# An antibody Fv against Thioredoxin-1 of Inbricusvirus inbricus

The surface covered here has three characters. Small greasy side chains from a helix sit beside a strand whose backbone is open to pairing. Next to them lies a strongly acidic helix, and a loop with an exposed proline borders the site. The target is Thioredoxin-1 from Inbricusvirus inbricus, and the binder is an antibody Fv with a heavy variable chain (HC) and a light variable chain (LC). Structures and outcomes alike are computed; nothing here is measured at the bench.

Target sequence: MTREEFDNAVAVGPKLMVRFTASWCGPCKVYGPVFDEVLDKHPEVNTLVIDADSNKELCASLGVRGLPTTMRFENGALYSTKVGSLTAGQLETILAG

Starting design: VH: QVQLVQSGAEVKKPGSSVKVSCKASGGSILLHTISWVRQAPGQGLEWMGWILRFFGETNYAQKFQGRVIITADESSNTAYMELNSLKSEDTAVYYCAKANNRLSVDGSYITSGSLAIWGQGTMVTVSS VL: DIVLTQTPLSLPVSLGDQASISCRSSQSLLDDDGNNLLHWYLQKPGQSPKLLIYKASKRFSGVPDRFSGSGSGTDFTLKISRVEAEDLGVYFCSQTLDPSSITFGAGTKLELK

Residues are numbered sequentially along each chain, not by an antibody scheme. On the target, Ala9, Val12, Leu16 and Leu48 form the greasy part, Val49 to Asp51 continue the strand, Asp36, Glu37 and Asp40 supply negative charge, and Pro43 marks the loop.

In the starting model, HC Leu30, Leu31 and Phe54 cover the greasy part. In the third HC loop (CDR-H3), Leu103 and Val105 pair with the backbone of target Val49, while Arg102 forms salt bridges with Asp36 and Asp40. LC Tyr54 and Lys55 also meet Asp40, and LC Phe60 rests on Pro43. Each step below starts from the best design so far.

## 1. HC position 54 and LC position 54

The substitutions are leucine in place of HC Phe54 and valine in place of LC Tyr54. Phe54, in CDR-H2, contacts target Asn8 and Ala9; Tyr54, a framework residue, lies against target Asp40.

Together they are predicted to destabilize the complex by a large margin, so the starting design remains the best design so far. The model no longer places either new side chain reliably against the target. One likely factor is that leucine offers less surface than phenylalanine's ring, though the pair is not separated.

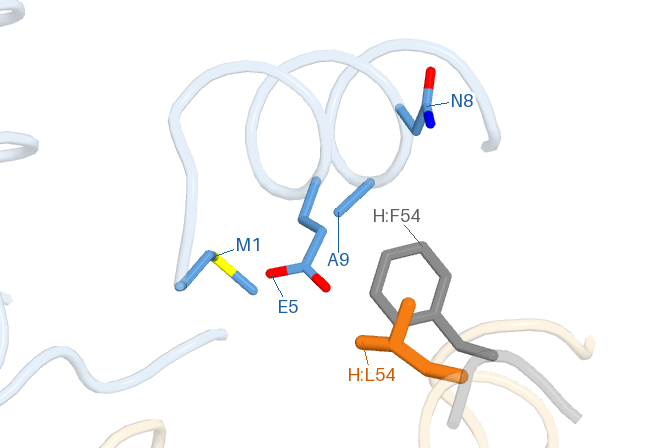
Close-up of leucine in place of HC Phe54, with target Met1, Glu5, Asn8 and Ala9; the old side chain is gray, the new one orange and the target blue. Each close-up shows one of several predicted models, with close polar atoms joined by dashes; the text follows the consensus of the predictions, so the two can differ.

## 2. HC positions 30, 104 and 105

This step puts arginine in place of Leu30, tyrosine in place of Ser104 and isoleucine in place of Val105. Leu30 sits on target Val12, Ser104 only grazes Val49, and Val105 contacts Met1 and Ile50 while pairing with the backbone of Val49.

The modelled interaction stays about as strong as before, and none of the three is kept. Tyr104 now covers Val49, Ile105 adds contact with Leu48, and Phe54 reaches Met1. Arg30 still touches Val12, but a charged side chain gains little from a greasy neighbor, which may offset the added contacts.

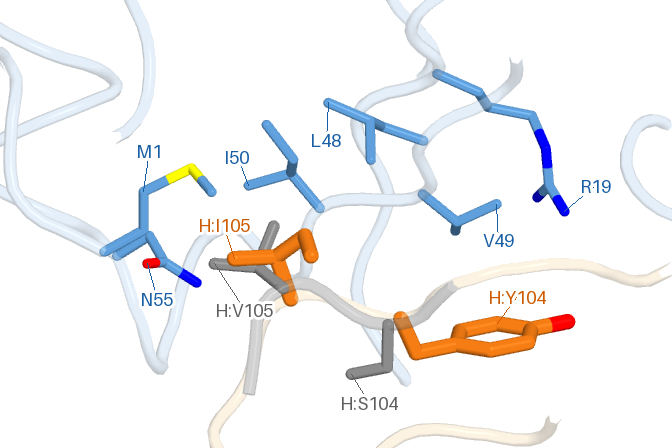
Close-up of isoleucine in place of HC Val105 and tyrosine in place of HC Ser104, with target Met1, Arg19, Leu48, Val49, Ile50 and Asn55.

## 3. HC positions 101 and 102

Aspartate takes the place of Asn101, which brushes target Thr47, and isoleucine the place of Arg102, which contacts Asp36 and Thr47 and forms salt bridges with Asp36 and Asp40.

No clear change is predicted, and the best design so far stands. Ile102 keeps its contacts with Asp36 and Thr47 but loses both salt bridges; Asp101 has no lasting contact. The retained packing may compensate for the lost charge pairing, but the contacts do not settle this.

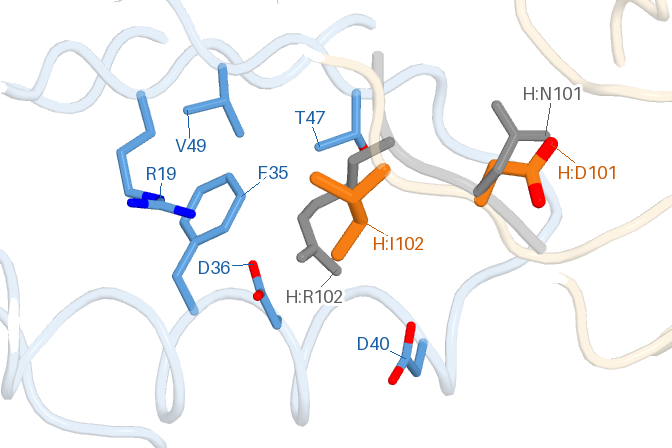
Close-up of isoleucine in place of HC Arg102 and aspartate in place of HC Asn101, with target Arg19, Phe35, Asp36, Asp40, Thr47 and Val49.

## 4. HC positions 31 and 102, LC position 61

Here tyrosine replaces HC Leu31, lysine replaces HC Arg102 and glutamine replaces LC Ser61. Leu31 contacts target Ala9 and Asn46, Arg102 serves the acidic patch as described above, and Ser61 just reaches Lys41.

A large predicted loss follows, and all three substitutions are dropped. None of the new side chains has a dependable position in the model. Lysine keeps arginine's positive charge, so charge alone does not account for the result, and the contacts do not show which change matters.

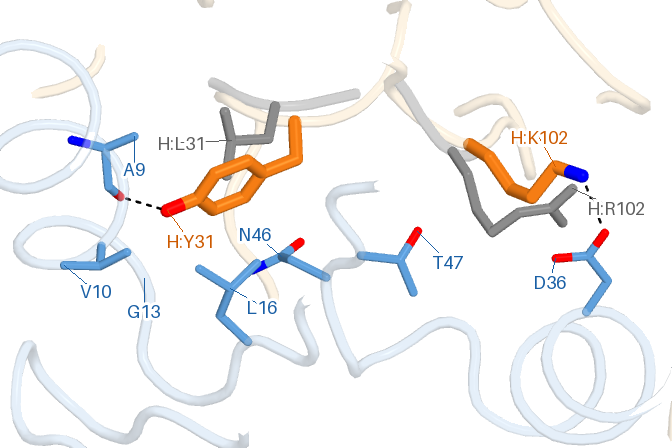
Close-up of lysine in place of HC Arg102 and tyrosine in place of HC Leu31, with target Ala9, Val10, Gly13, Leu16, Asp36, Asn46 and Thr47.

## 5. HC positions 30, 103 and 105

The substitutions are phenylalanine in place of Leu30, isoleucine in place of Leu103 and isoleucine in place of Val105. Leu30 covers target Val12; Leu103 contacts Leu48, and both it and Val105 pair with the Val49 backbone. Val105 also touches Met1 and Ile50.

The complex is predicted to be neither stabilized nor destabilized to any clear degree, so the starting design still leads. Phe30 and Ile103 repeat the old contacts. Ile105 adds Leu48 and a hydrogen bond from its backbone to Asn55, and Phe54 gains Met1. Exchanging one greasy side chain for another probably changes little here.

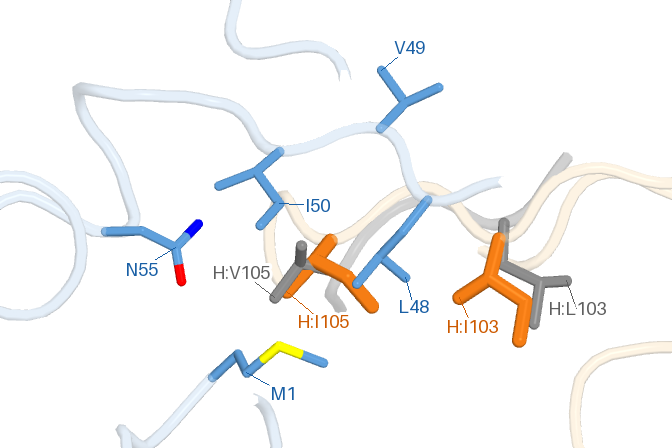
Close-up of isoleucine in place of HC Val105 and of HC Leu103, with target Met1, Leu48, Val49, Ile50 and Asn55.

## 6. HC position 28 and LC position 60

Tryptophan goes in place of HC Ser28, which lightly meets target Val12, Gly13 and Asn46. Lysine goes in place of LC Phe60, which rests on Pro43.

The modelled interaction becomes much weaker, and neither substitution is carried forward. Neither new side chain can be located with confidence. Lysine's charge is a poor match for a greasy contact with proline, a plausible part of the loss, but tryptophan's bulk arrives in the same step.

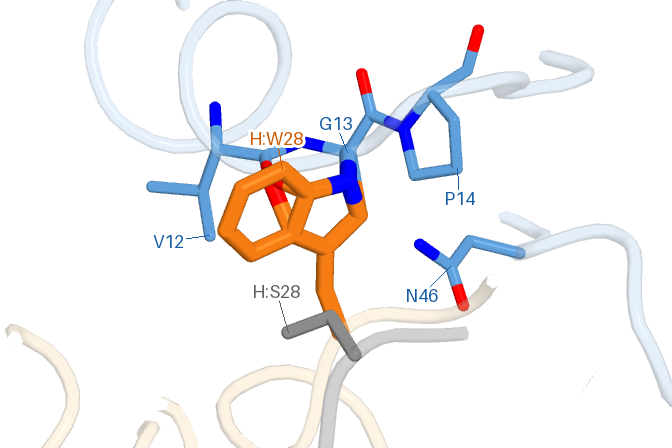
Close-up of tryptophan in place of HC Ser28, with target Val12, Gly13, Pro14 and Asn46.

## 7. HC positions 104 and 112

Tyrosine replaces Ser104, which only grazes target Val49, and asparagine replaces Ser112, which has no lasting contact with the target.

This brings a predicted gain, and both substitutions join the best design so far. Tyr104 now lies against Val49, and the backbone of Val105 gains a hydrogen bond to Asn55. Tyrosine's larger aromatic surface is the likelier contributor, since Asn112 makes no steady contact, but the two are not tested apart.

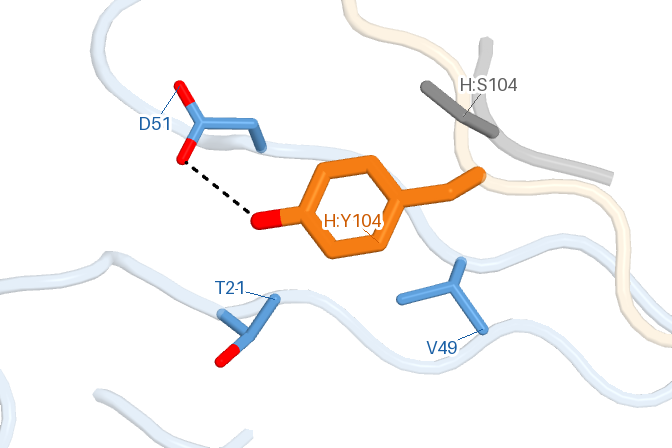
Close-up of tyrosine in place of HC Ser104, with target Thr21, Val49 and Asp51.

## 8. HC positions 27, 103 and 105

Proline replaces Gly27, serine replaces Leu103 and leucine replaces Val105. Gly27 skims target Pro14 and Glu44. Leu103 covers Leu48, and Val105 contacts Met1 and Ile50; both pair with the Val49 backbone, and Val105 also bonds to Asn55.

The prediction is a large loss, leaving the design from step 7 in the lead. The model gives no trustworthy placement for the three new residues. Serine is small and polar, a weak substitute for leucine against greasy Leu48, but the other changes may contribute as much.

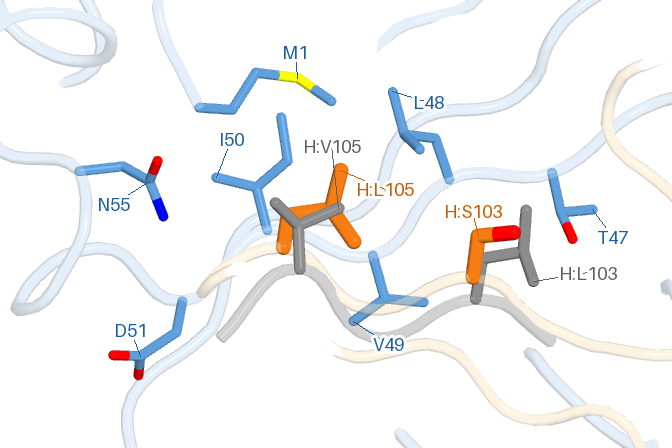
Close-up of leucine in place of HC Val105 and serine in place of HC Leu103, with target Met1, Thr47, Leu48, Val49, Ile50, Asp51 and Asn55.

## 9. HC positions 28, 54 and 102

Proline stands in place of Ser28, leucine in place of Phe54 and tyrosine in place of Arg102. Ser28 has slight contact with target Val12, Gly13 and Asn46; Phe54 touches Met1, Asn8 and Ala9. Arg102 now contacts Asp36, Leu39 and Thr47, bonds to the Asp36 backbone and holds its two salt bridges.

The set is predicted to destabilize the complex, and the best design so far is unchanged. Pro28 packs against Val12, but Leu54 keeps only Ala9 and Tyr102 only Thr47, while HC His32 loses its hydrogen bond to Asn46. Losing arginine's charge may contribute, yet isoleucine at 102 loses the same salt bridges without clear harm, so it is unlikely to be the whole story.

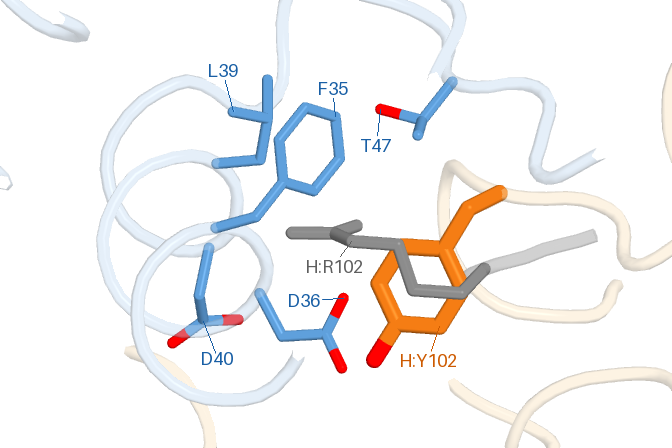
Close-up of tyrosine in place of HC Arg102, with target Phe35, Asp36, Leu39, Asp40 and Thr47.

## 10. HC positions 30, 31 and 103

Three substitutions come together: tyrosine for Leu30, phenylalanine for Leu31 and isoleucine for Leu103. Leu30 contacts target Val12, Leu31 contacts Asn46, and Leu103 covers Leu48 while pairing with Val49.

The modelled interaction gets stronger, and all three are carried forward. Phe31 now spans Ala9, Val12, Leu16, Asn46 and Leu48, while Tyr30 and Ile103 keep the earlier contacts. Phe54 moves from Asn8 and Ala9 to Leu48, and the Val105 bond to Asn55 disappears. The broad greasy contact of Phe31 is the most visible change and a reasonable explanation, though not an isolated one.

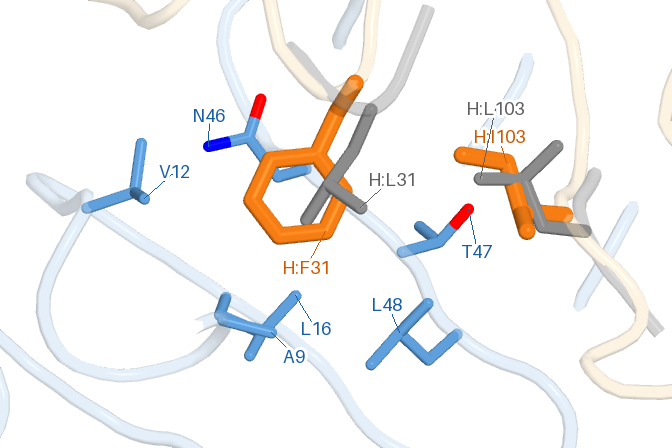
Close-up of phenylalanine in place of HC Leu31 and isoleucine in place of HC Leu103, with target Ala9, Val12, Leu16, Asn46, Thr47 and Leu48.

## 11. HC positions 31 and 102, LC position 61

Proline replaces HC Phe31, with its wide greasy contact; tryptophan replaces HC Arg102, with its acidic partners; and methionine replaces LC Ser61, which bonds to the backbone of target Lys41.

A large loss is predicted, and the design from step 10 stays in place. No new side chain settles into a reliable position. Proline has far less surface than phenylalanine to offer the greasy patch, which may explain part of the drop.

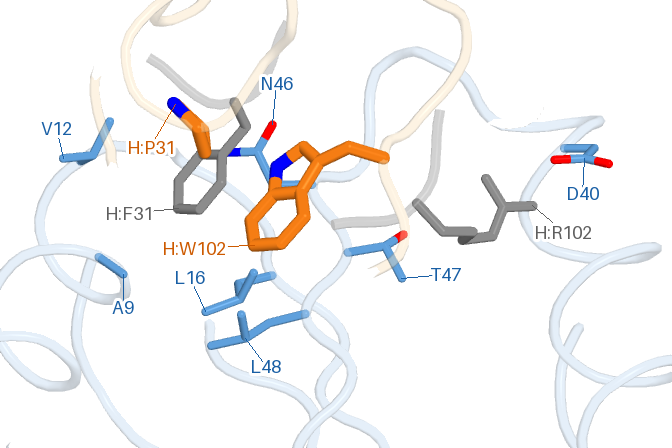
Close-up of tryptophan in place of HC Arg102 and proline in place of HC Phe31, with target Ala9, Val12, Leu16, Asp40, Asn46, Thr47 and Leu48.

## 12. HC positions 31 and 106, LC position 54

Methionine takes the place of HC Phe31, asparagine that of HC Asp106 and asparagine that of LC Tyr54. Phe31 has the five contacts gained in step 10, Asp106 sits near the like-charged target Asp51, and Tyr54 lies on Asp40 and Lys41.

These substitutions are predicted to stabilize the complex, and all three enter the best design so far. Met31 keeps Leu16, Asn46 and Leu48 but gives up Ala9 and Val12. Asn106 packs against Asp51, and LC Asn54 forms a hydrogen bond with Asp40. Arg102 loses Thr47, and HC Asn112 loses a bond to Asp40. A polar partner for acidic Asp40 may help, but the credit remains shared.

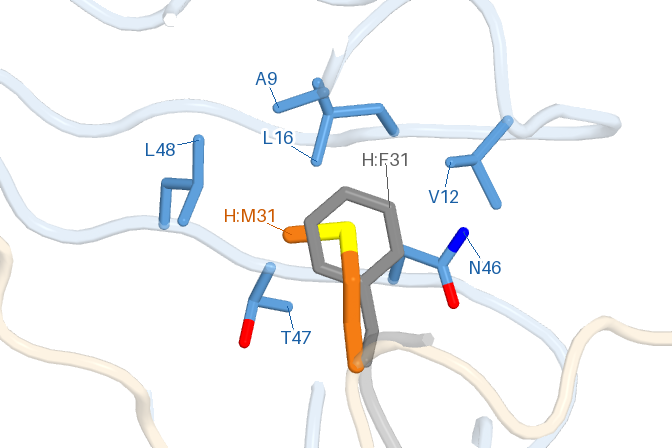
Close-up of methionine in place of HC Phe31, with target Ala9, Val12, Leu16, Asn46, Thr47 and Leu48.

## 13. HC positions 30, 106 and 107

The substitutions are lysine in place of Tyr30, aspartate in place of Asn106 and proline in place of Gly107. Tyr30 covers target Val12, Asn106 packs against Asp51, and Gly107 has no steady contact.

The complex is predicted to be strongly destabilized, and nothing is kept. Lys30 still touches Val12, Asp106 only skims Asp51 and Ser54, and Pro107 contacts nothing. Met31 even gains Val12, and Val105 gains backbone pairing with Asp51. The contacts therefore do not explain the size of the loss; proline's restriction of the loop is one possibility.

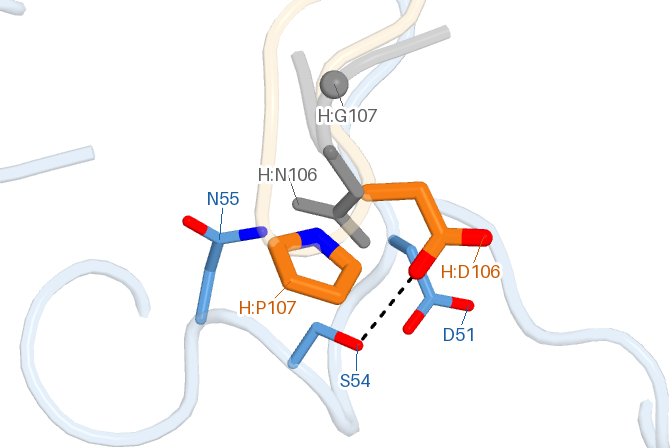
Close-up of aspartate in place of HC Asn106 and proline in place of HC Gly107, with target Asp51, Ser54 and Asn55.

## 14. HC positions 27, 100 and 104

Proline replaces Gly27, and tryptophan replaces both Asn100 and Tyr104. Gly27 barely reaches target Pro14 and Glu44, Asn100 packs on Asp40 and bonds to its backbone, and Tyr104 covers Val49.

The modelled interaction weakens greatly, so the design from step 12 holds its place. Pro27 packs on Glu44, Trp100 still meets Asp40, and Trp104 reaches Thr21 as well as Val49. Val105 also gains backbone bonds to Asp51 and Asn55. Elsewhere, HC Val2 loses Glu44, Arg102 loses its packing on Asp36 and Ala116 loses Pro43. The added bulk may disturb these neighbors, although the contacts do not prove it.

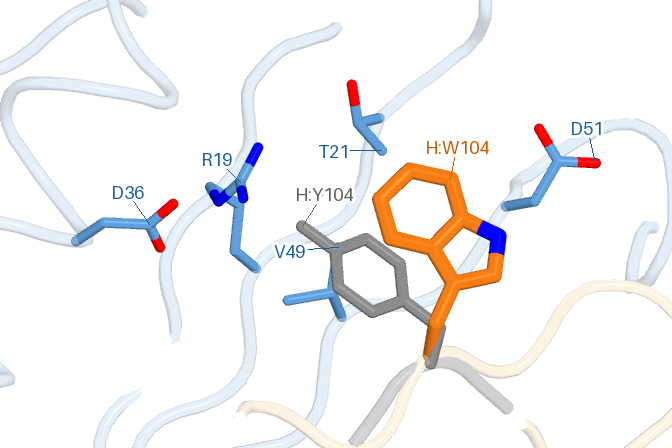
Close-up of tryptophan in place of HC Tyr104, with target Arg19, Thr21, Asp36, Val49 and Asp51.

## 15. HC positions 31, 106 and 116

Phenylalanine goes in place of Met31, aspartate in place of Asn106 and aspartate in place of Ala116. Met31 covers target Leu16, Asn46 and Leu48, Asn106 packs on Asp51, and Ala116 rests on Pro43.

There is a predicted gain, and the three substitutions are carried forward. Phe31 recovers Ala9 and Val12. Asp106 bonds to the Asp51 backbone and to Asn55 despite the nearby like charge, while Asp116 hardly meets Pro43. HC Val2 and Lys98 now contact Pro43 and Arg102 regains Thr47, but Asn100 loses Asp40 and LC Phe60 loses Lys41. Wider greasy coverage by Phe31 is a likely contributor, not a proven one.

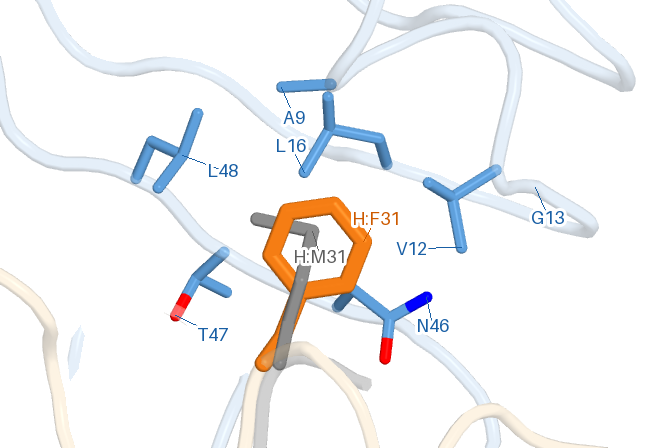
Close-up of phenylalanine in place of HC Met31, with target Ala9, Val12, Gly13, Leu16, Asn46, Thr47 and Leu48.

## 16. HC positions 54, 104 and 117

Lysine replaces Phe54, methionine replaces Tyr104 and valine replaces Ile117. These residues contact target Leu48, Val49 and Pro43, respectively.

The result is a large predicted loss, and the substitutions are discarded. Lys54 has no steady contact, whereas Met104 and Val117 keep theirs. Val105 gains Leu48, but Phe31 loses Leu16 and Asp106 loses Ser54 and Asn55. A charged lysine suits greasy Leu48 poorly, which may account for some of the loss.

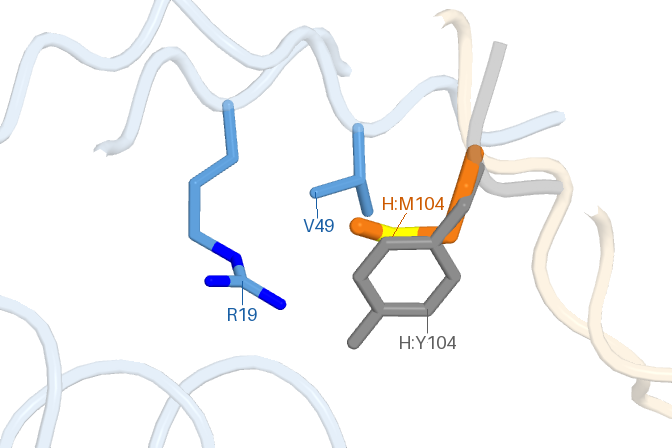
Close-up of methionine in place of HC Tyr104, with target Arg19 and Val49.

## The resulting design

The design from step 15 is the overall best, with a large predicted gain over the start. It differs by HC Tyr30, Phe31, Ile103, Tyr104, Asn112 and Asp116, and by LC Asn54. HC Asp106 is back to its starting identity.

Final design: VH: QVQLVQSGAEVKKPGSSVKVSCKASGGSIYFHTISWVRQAPGQGLEWMGWILRFFGETNYAQKFQGRVIITADESSNTAYMELNSLKSEDTAVYYCAKANNRIYVDGSYITNGSLDIWGQGTMVTVSS VL: DIVLTQTPLSLPVSLGDQASISCRSSQSLLDDDGNNLLHWYLQKPGQSPKLLINKASKRFSGVPDRFSGSGSGTDFTLKISRVEAEDLGVYFCSQTLDPSSITFGAGTKLELK

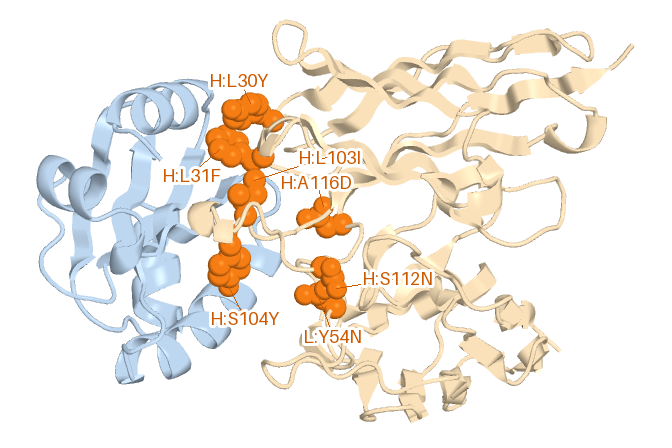
The whole final complex, with the target pale blue, the binder pale orange and the side chains that differ from the start shown as orange spheres.

## What this target wants from a binder

The predictions favor a broad, greasy contact on target Ala9, Val12, Leu16 and Leu48. HC 31 carries much of it: phenylalanine appears in two gains and methionine in one, while tyrosine and proline appear only in large losses. At HC 30, tyrosine is in a gain, phenylalanine and arginine make no clear difference, and lysine is in a large loss. HC 54 is best left as phenylalanine, since leucine (twice) and lysine occur only in losing sets.

Along the target strand, CDR-H3 needs side chains that cover Leu48 and Val49 while its backbone pairs with Val49. Leucine or isoleucine serves at HC 103, and serine coincides with a large loss. Tyrosine is favored at HC 104 over tryptophan or methionine. Valine works at HC 105; isoleucine is neutral, and leucine falls in a losing set. HC 106 accepts aspartate or asparagine, depending on its companions.

The acidic patch calls for positive or polar partners. Arginine at HC 102 is the safest choice, although isoleucine is tolerated once. LC Lys55 and Lys58 form salt bridges with Asp40 and Glu37, and LC Asn54 bonds to Asp40. Near Pro43, LC Phe60 is preferable to lysine.

Proline is the clearest thing to avoid in the HC loops: every set that introduces it, at 27, 28, 31 or 107, is predicted to lose. Because all these substitutions are tested in groups, each lesson is a lead to test singly, not a settled rule.